The target is carbonyl reductase family member 4 from Sauria, possibly a single domain of it.

Target sequence: MSKVCAVFGGSRGIGQAVAQLLAQKGYCVAVIARNLDRAQATVDGLGAGHLALSCDITKEEAIQKTFKEIENKLGHISCLVNAAGINRIRPQGQEKQKTWNQD

Starting binder sequence: MATRIVIVLIADEDGNVKAGELLEYEVPDDAPFSDSPEEVRALARKYHKELGPDESVIVVPFTEKEGSEFFRLDKDGNPTKIEPQ

Every structure and every binding outcome below is computed; none has been measured in a laboratory.

## Candidate 1: E21D/S68K

The first reference is the starting design, and each candidate is compared with the best design so far. On the binder, E21 sits in strand 2 and only grazes the target's L21. S68, in a loop, uses its side chain to hydrogen-bond to the backbone of the target's N82.

In the E21D/S68K variant, the predicted bond with the target is as strong as in the reference, which stays unchanged. D21 now forms a salt bridge with the target's K25, while K68 has no lasting contact. The binder's E66 also comes to rest on L80. Perhaps the new charge pair makes up for the lost hydrogen bond, but the two mutations were not separated.

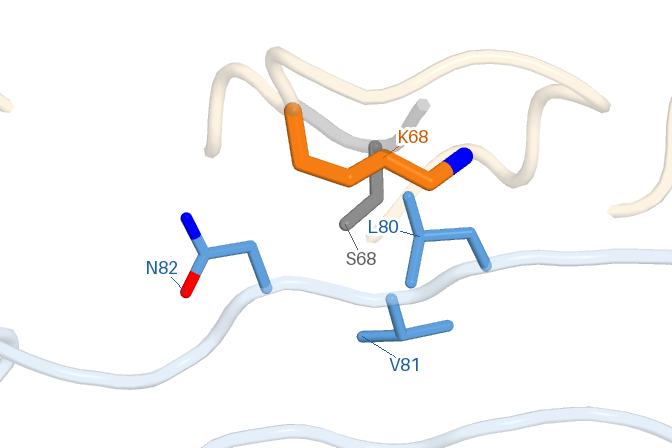
Close-up of S68K with the target's L80, V81 and N82 in blue, the old side chain in gray and the new one in orange. These views use one predicted model apiece and draw its polar contacts as dashes; the text follows the consensus of the predictions, so the two can differ.

## Candidate 2: E83P

E83 lies in a loop near the binder's C-terminal end and has no lasting contact with the target.

E83P seems to leave the predicted affinity intact, so the reference stays. P83 touches nothing steadily either. Nearby, the side chain of the binder's Q85 gains a hydrogen bond to the backbone of the target's R88. That extra bond brings no predicted gain here, and the contacts don't say why.

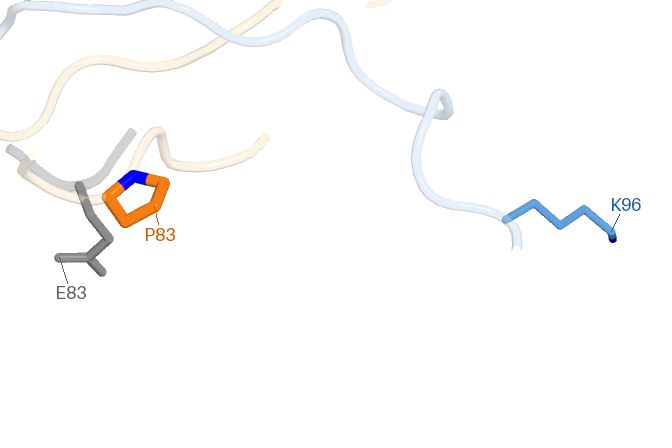
Close-up of E83P, with the target's K96 drawn.

## Candidate 3: L9Q/E64V

L9, in strand 1, packs against the target's I14. E64, in a loop, just brushes S78.

With L9Q/E64V, the overall complex is predicted to be more loosely bound, and the reference stays. Q9 makes only slight contact with I14, A17, V18 and L21, although V64 now packs against S78. The salt bridge between the binder's E13 and the target's R88 also disappears. A likely factor is that glutamine is polar and L9 faces greasy residues, but E64V came along too, so the blame can't be assigned with certainty.

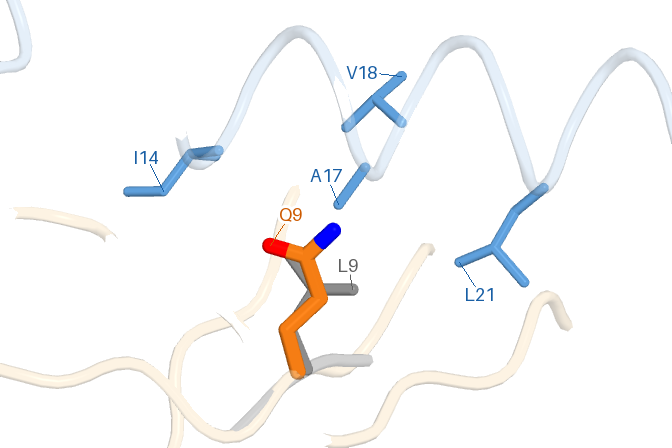
Close-up of L9Q, with the target's I14, A17, V18 and L21 drawn.

## Candidate 4: P84T

P84, in the C-terminal loop, lightly touches the target's G85 and I86.

In the P84T variant, the bond with the target is predicted to be as strong as in the reference, which is kept. T84 packs more firmly against I86. Threonine still has a methyl group to offer a greasy neighbor, which may be why the exchange costs nothing.

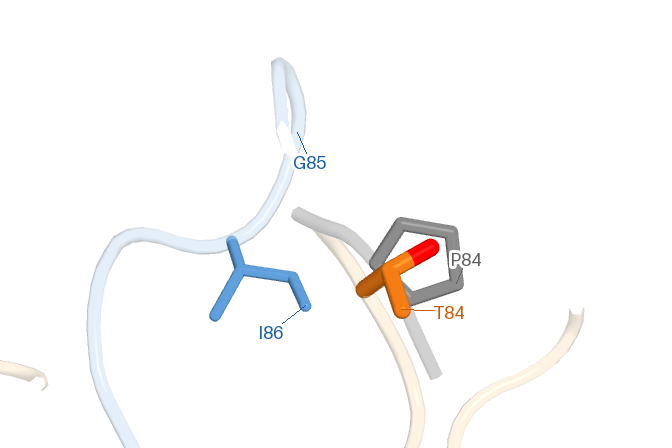
Close-up of P84T, with the target's G85 and I86 drawn.

## Candidate 5: S68F

This mutation returns to S68 and its side-chain hydrogen bond to the backbone of the target's N82.

S68F seems to leave the predicted affinity intact, and the reference stays. F68 gives up the hydrogen bond and packs against the target's C79, L80 and V81. Elsewhere, the binder's L22 gains contact with the target's L22 and P84 with I86, while F62 loses the target's L22 and R72 loses Q92. Greasy contact may be standing in for the lost polar one.

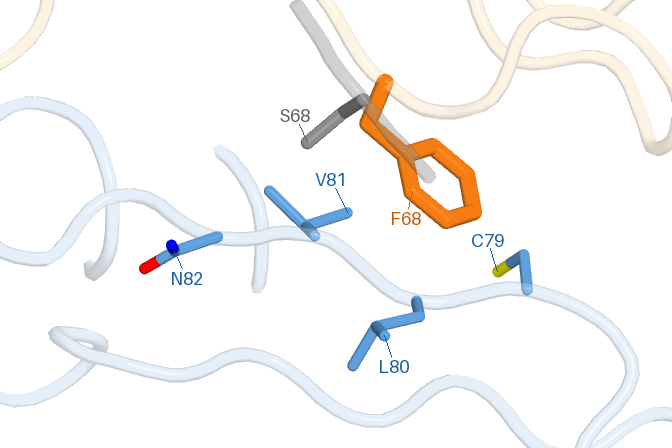
Close-up of S68F, with the target's C79, L80, V81 and N82 drawn.

## Candidate 6: L22D

The binder's L22, in strand 2, lies against the target's K25.

With L22D, the overall complex is predicted to be just as tightly bound, so the reference is unchanged. D22 stays against K25 and adds a salt bridge, as opposite charges allow. Q85 gains a side-chain hydrogen bond to the backbone of R88, while R72 loses its packing on Q92. The aspartate's charge may be offset by the loss of leucine's greasy surface.

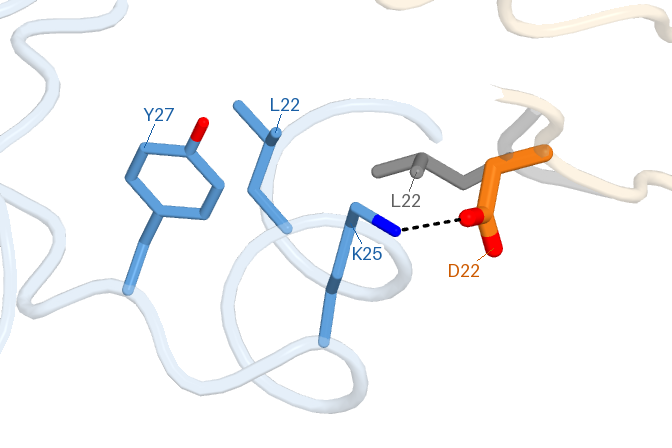
Close-up of L22D, with the target's L22, K25 and Y27 drawn.

## Candidate 7: I7L/D74L

I7, in strand 1, packs against three greasy target residues: V18, L21 and L22. D74, in strand 4, has no lasting contact.

In the I7L/D74L variant, the bond with the target is predicted to be weaker than in the reference, which stays. L7 keeps only L21. L74 gains packing on the target's F8, I63 and N82, plus a hydrogen bond from its own backbone to N82. The binder also shifts on the target, and L9 loses I14, D14 loses its backbone hydrogen bond to R12, and R72 loses its bond to the backbone of R90. These losses plausibly outweigh the gains, but which mutation causes them is unresolved.

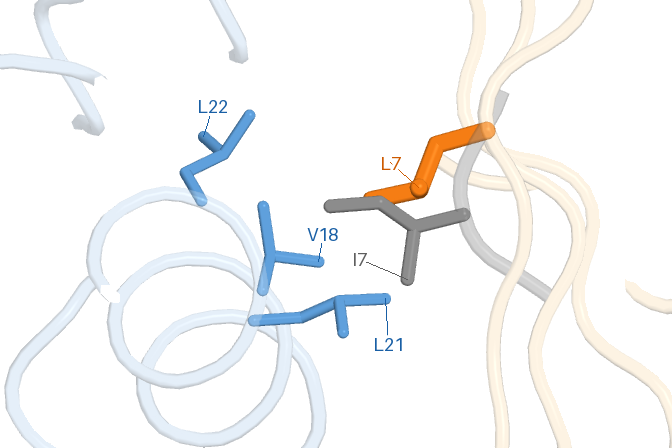
Close-up of I7L, with the target's V18, L21 and L22 drawn.

## Candidate 8: G20M

G20, in strand 2, has no side chain to offer and merely grazes the target's L21.

G20M seems to leave the predicted affinity intact, and the reference stays. M20 packs against A17 and L21, and the binder's F62 picks up contact with Y27. More greasy contact might be expected to help, so the contacts alone don't explain the lack of change.

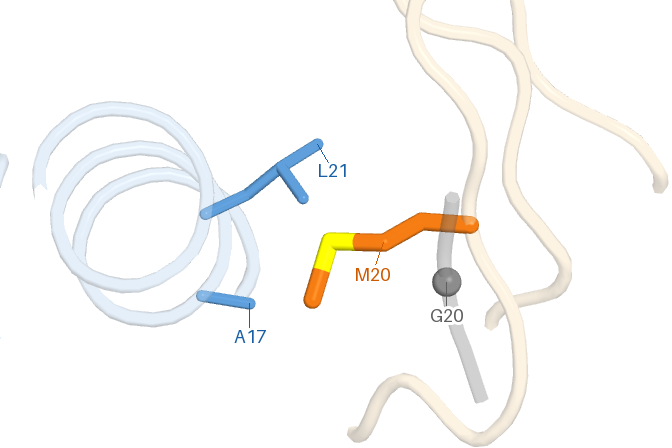
Close-up of G20M, with the target's A17 and L21 drawn.

## Candidate 9: F62M

F62, in strand 3, packs against the target's C5, L22, C79 and V81.

With F62M, the overall complex is predicted to be more tightly bound, and this design becomes the new reference. M62 keeps L22, C79 and V81 but gives up C5, and S68 loses its hydrogen bond to the backbone of N82. Methionine is greasy like phenylalanine but more flexible, so it may suit this surface better. The contact list itself shows only losses, so that reason is tentative.

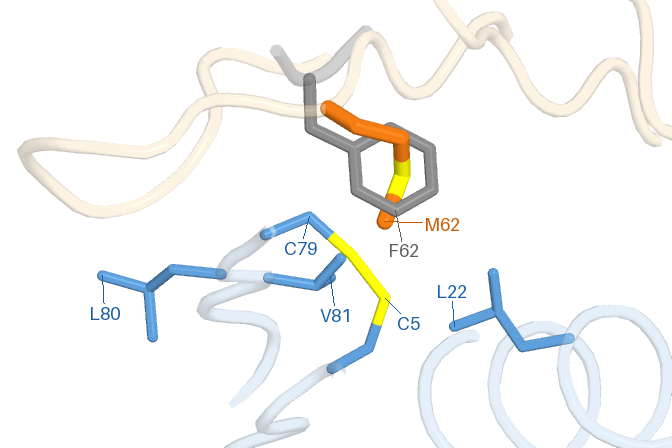
Close-up of F62M, with the target's C5, L22, C79, L80 and V81 drawn.

## Candidate 10: D54N

D54, a loop residue, barely reaches the target's P91.

In the D54N variant, the bond with the target is predicted to be as strong as in the reference, so M62 is carried on without this mutation. N54 makes the same faint contact. Since P91 is uncharged, removing the aspartate's charge probably matters little here.

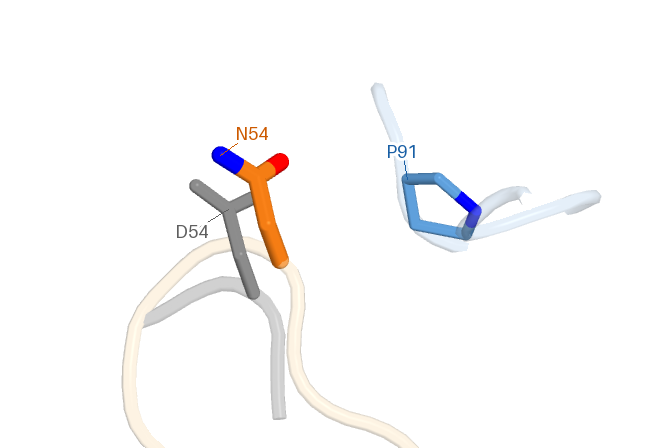
Close-up of D54N, with the target's P91 drawn.

## Candidate 11: G15A/E83P

G15, in a loop, shares a backbone-to-backbone hydrogen bond with the target's I14. E83 again has no lasting contact.

G15A/E83P seems to enhance the predicted affinity, and both mutations join F62M in the new reference. A15 keeps the backbone bond and adds side-chain packing on I14. P83 touches nothing steadily, but Q85 now packs on I86 and bonds through its side chain to the backbone of R88. Alanine's small methyl group probably helps by covering I14. E83P alone made no difference in the starting design, which points toward G15A, but the pair was not separated in this background.

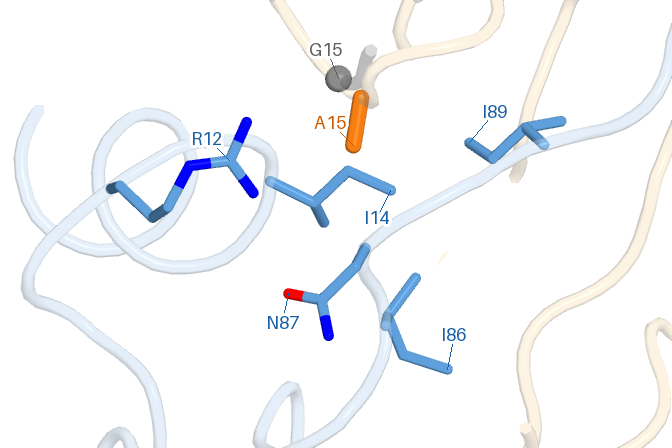
Close-up of G15A, with the target's R12, I14, I86, N87 and I89 drawn.

## Candidate 12: L9K/R72H

L9 packs against I14. R72, in strand 4, bonds through its side chain to the backbone of the target's R90 and also packs on Q92.

With L9K/R72H, the overall complex is predicted to be far more loosely bound, and the reference stays. The modelling doesn't settle on a trustworthy placement for this variant, so no new contacts can be read from it. A charged lysine in place of a greasy leucine is a plausible cause, as is the loss of arginine's long side chain, but the two can't be told apart.

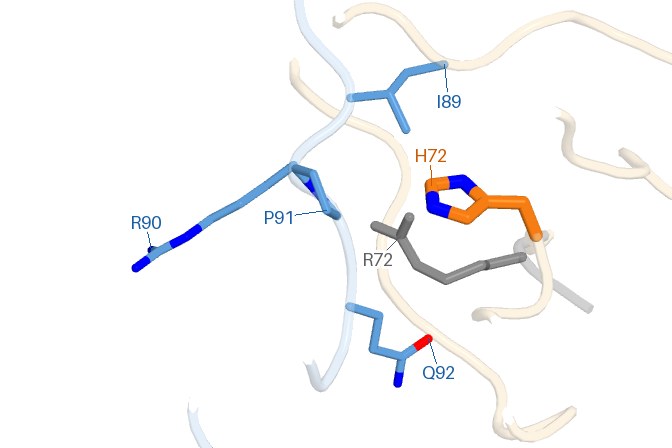
Close-up of R72H, with the variant laid onto the earlier design's pose and the target's I89, R90, P91 and Q92 drawn.

## Candidate 13: Y25L

Y25, in strand 2, has no lasting contact with the target.

In the Y25L variant, the bond with the target is predicted to be far stronger than in the reference, and Y25L is carried forward. L25 doesn't touch the target either. Elsewhere, A11 and I58 gain packing on I14, and A15 gains N87, while M62 loses L22 and C79, and F70 loses V81. Any benefit must therefore be indirect, and the contacts don't explain its size.

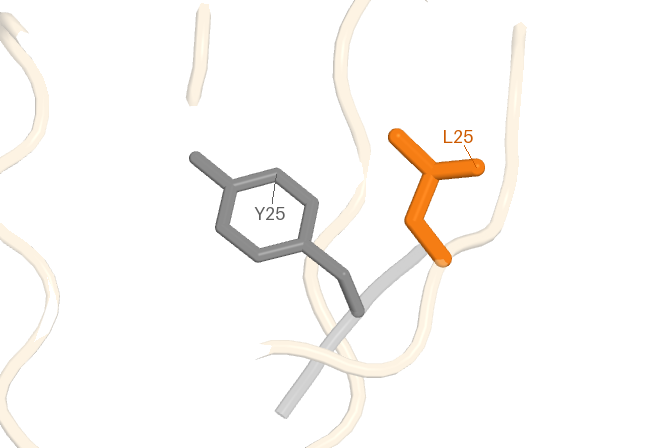
Close-up of Y25L, where no target residue is close enough to be drawn.

## Candidate 14: I7A

In the current reference, I7 packs against V18 and L21.

I7A seems to diminish the predicted affinity severely, so the reference stays. A7 only skims V18 and L21. A11 loses I14, and E24 loses both its packing and its salt bridge with K25, though V60 gains V18 and M62 regains L22 and C79. Alanine is probably too small to fill the space isoleucine occupied.

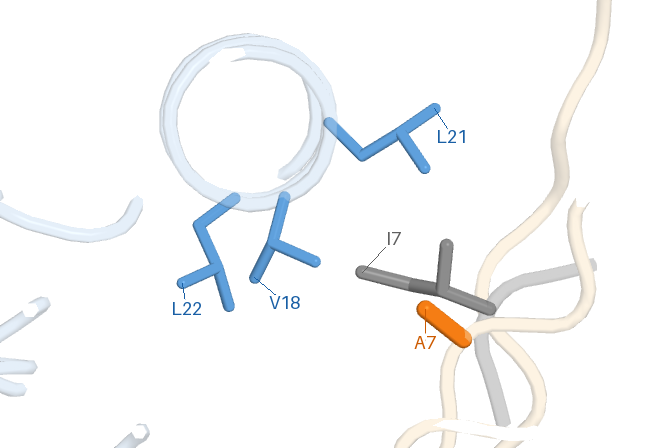
Close-up of I7A, with the target's V18, L21 and L22 drawn.

## Candidate 15: I7P

The same I7, with its contacts to V18 and L21, is now replaced by proline.

With I7P, the overall complex is predicted to be far more loosely bound, and the reference stays. P7 keeps V18 but loses L21. A11 and I58 both lose I14, and E24 loses its salt bridge with K25, while M62 regains C79. Proline is smaller than isoleucine and fits poorly in a strand, so either property could contribute.

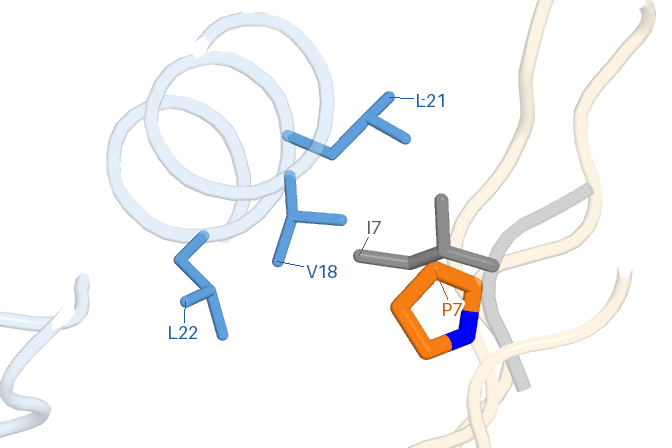
Close-up of I7P, with the target's V18, L21 and L22 drawn.

## Candidate 16: E66N

E66, in a loop, has no lasting contact with the target in the reference.

In the E66N variant, the bond with the target is predicted to be far weaker than in the reference, which is kept. N66 lightly touches L80 and N82. M62 regains L22 and C79, and F70 regains V81, but A11 and I58 lose I14, and S68 loses V81. The mutation removes a negative charge, yet nothing in the contacts shows why that should cost so much.

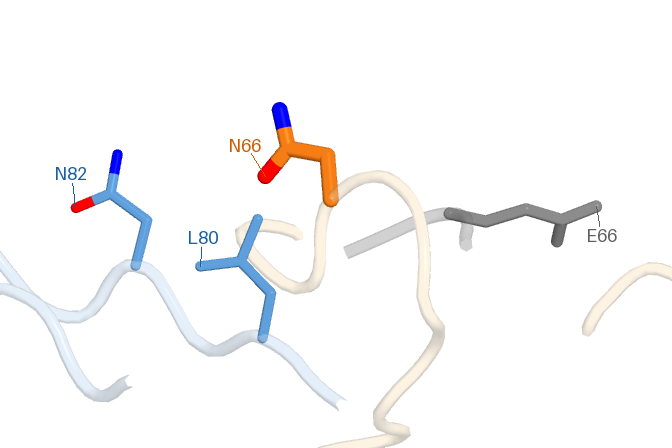
Close-up of E66N, with the old binder laid onto the new pose and the target's L80 and N82 drawn.

## The best design

The best design carries F62M, G15A, E83P and Y25L, and is predicted to bind far more strongly than the starting design.

Final binder sequence: MATRIVIVLIADEDANVKAGELLELEVPDDAPFSDSPEEVRALARKYHKELGPDESVIVVPMTEKEGSEFFRLDKDGNPTKIPPQ

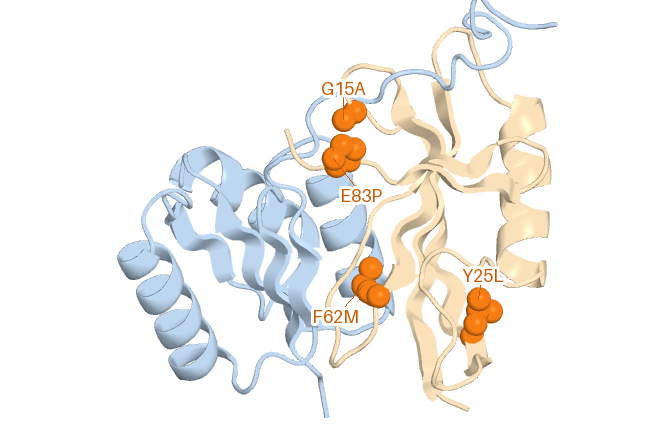
The whole final complex, with the target in pale blue, the binder in pale orange and the side chains that differ from the start as orange spheres.

## What this target wants from a binder

The predictions favor a greasy strand 1 against the target's I14, V18 and L21. Position 7 is the clearest case: isoleucine is favored, while alanine and proline each cost a great deal on their own. Leucine also did worse, but alongside D74L. Position 9 appears to want a greasy side chain too. Both polar replacements fared badly, though each came with a second mutation.

Next to this patch, a small alanine at position 15 can cover I14 while its backbone keeps its hydrogen bond, although its benefit was seen only together with E83P. At position 62, flexible methionine is favored over phenylalanine against V81 and its neighbors.

The target's K25 welcomes an acidic partner, and E24 fills that role in the final design. Adding aspartate at position 22 brought no predicted gain, nor did adding it at position 21 alongside S68K. Position 68 is tolerant: phenylalanine matched serine, as did lysine in combination with E21D. R72 is worth keeping for its bond to the backbone of R90, but its importance was never tested alone.

Two lessons reach beyond direct contact. Leucine at position 25 and glutamate at position 66 are both strongly favored, though neither touches the target steadily. What to avoid, then, is shrinking position 7, placing polar or charged groups at position 9, and assuming that a residue without contacts is free to change.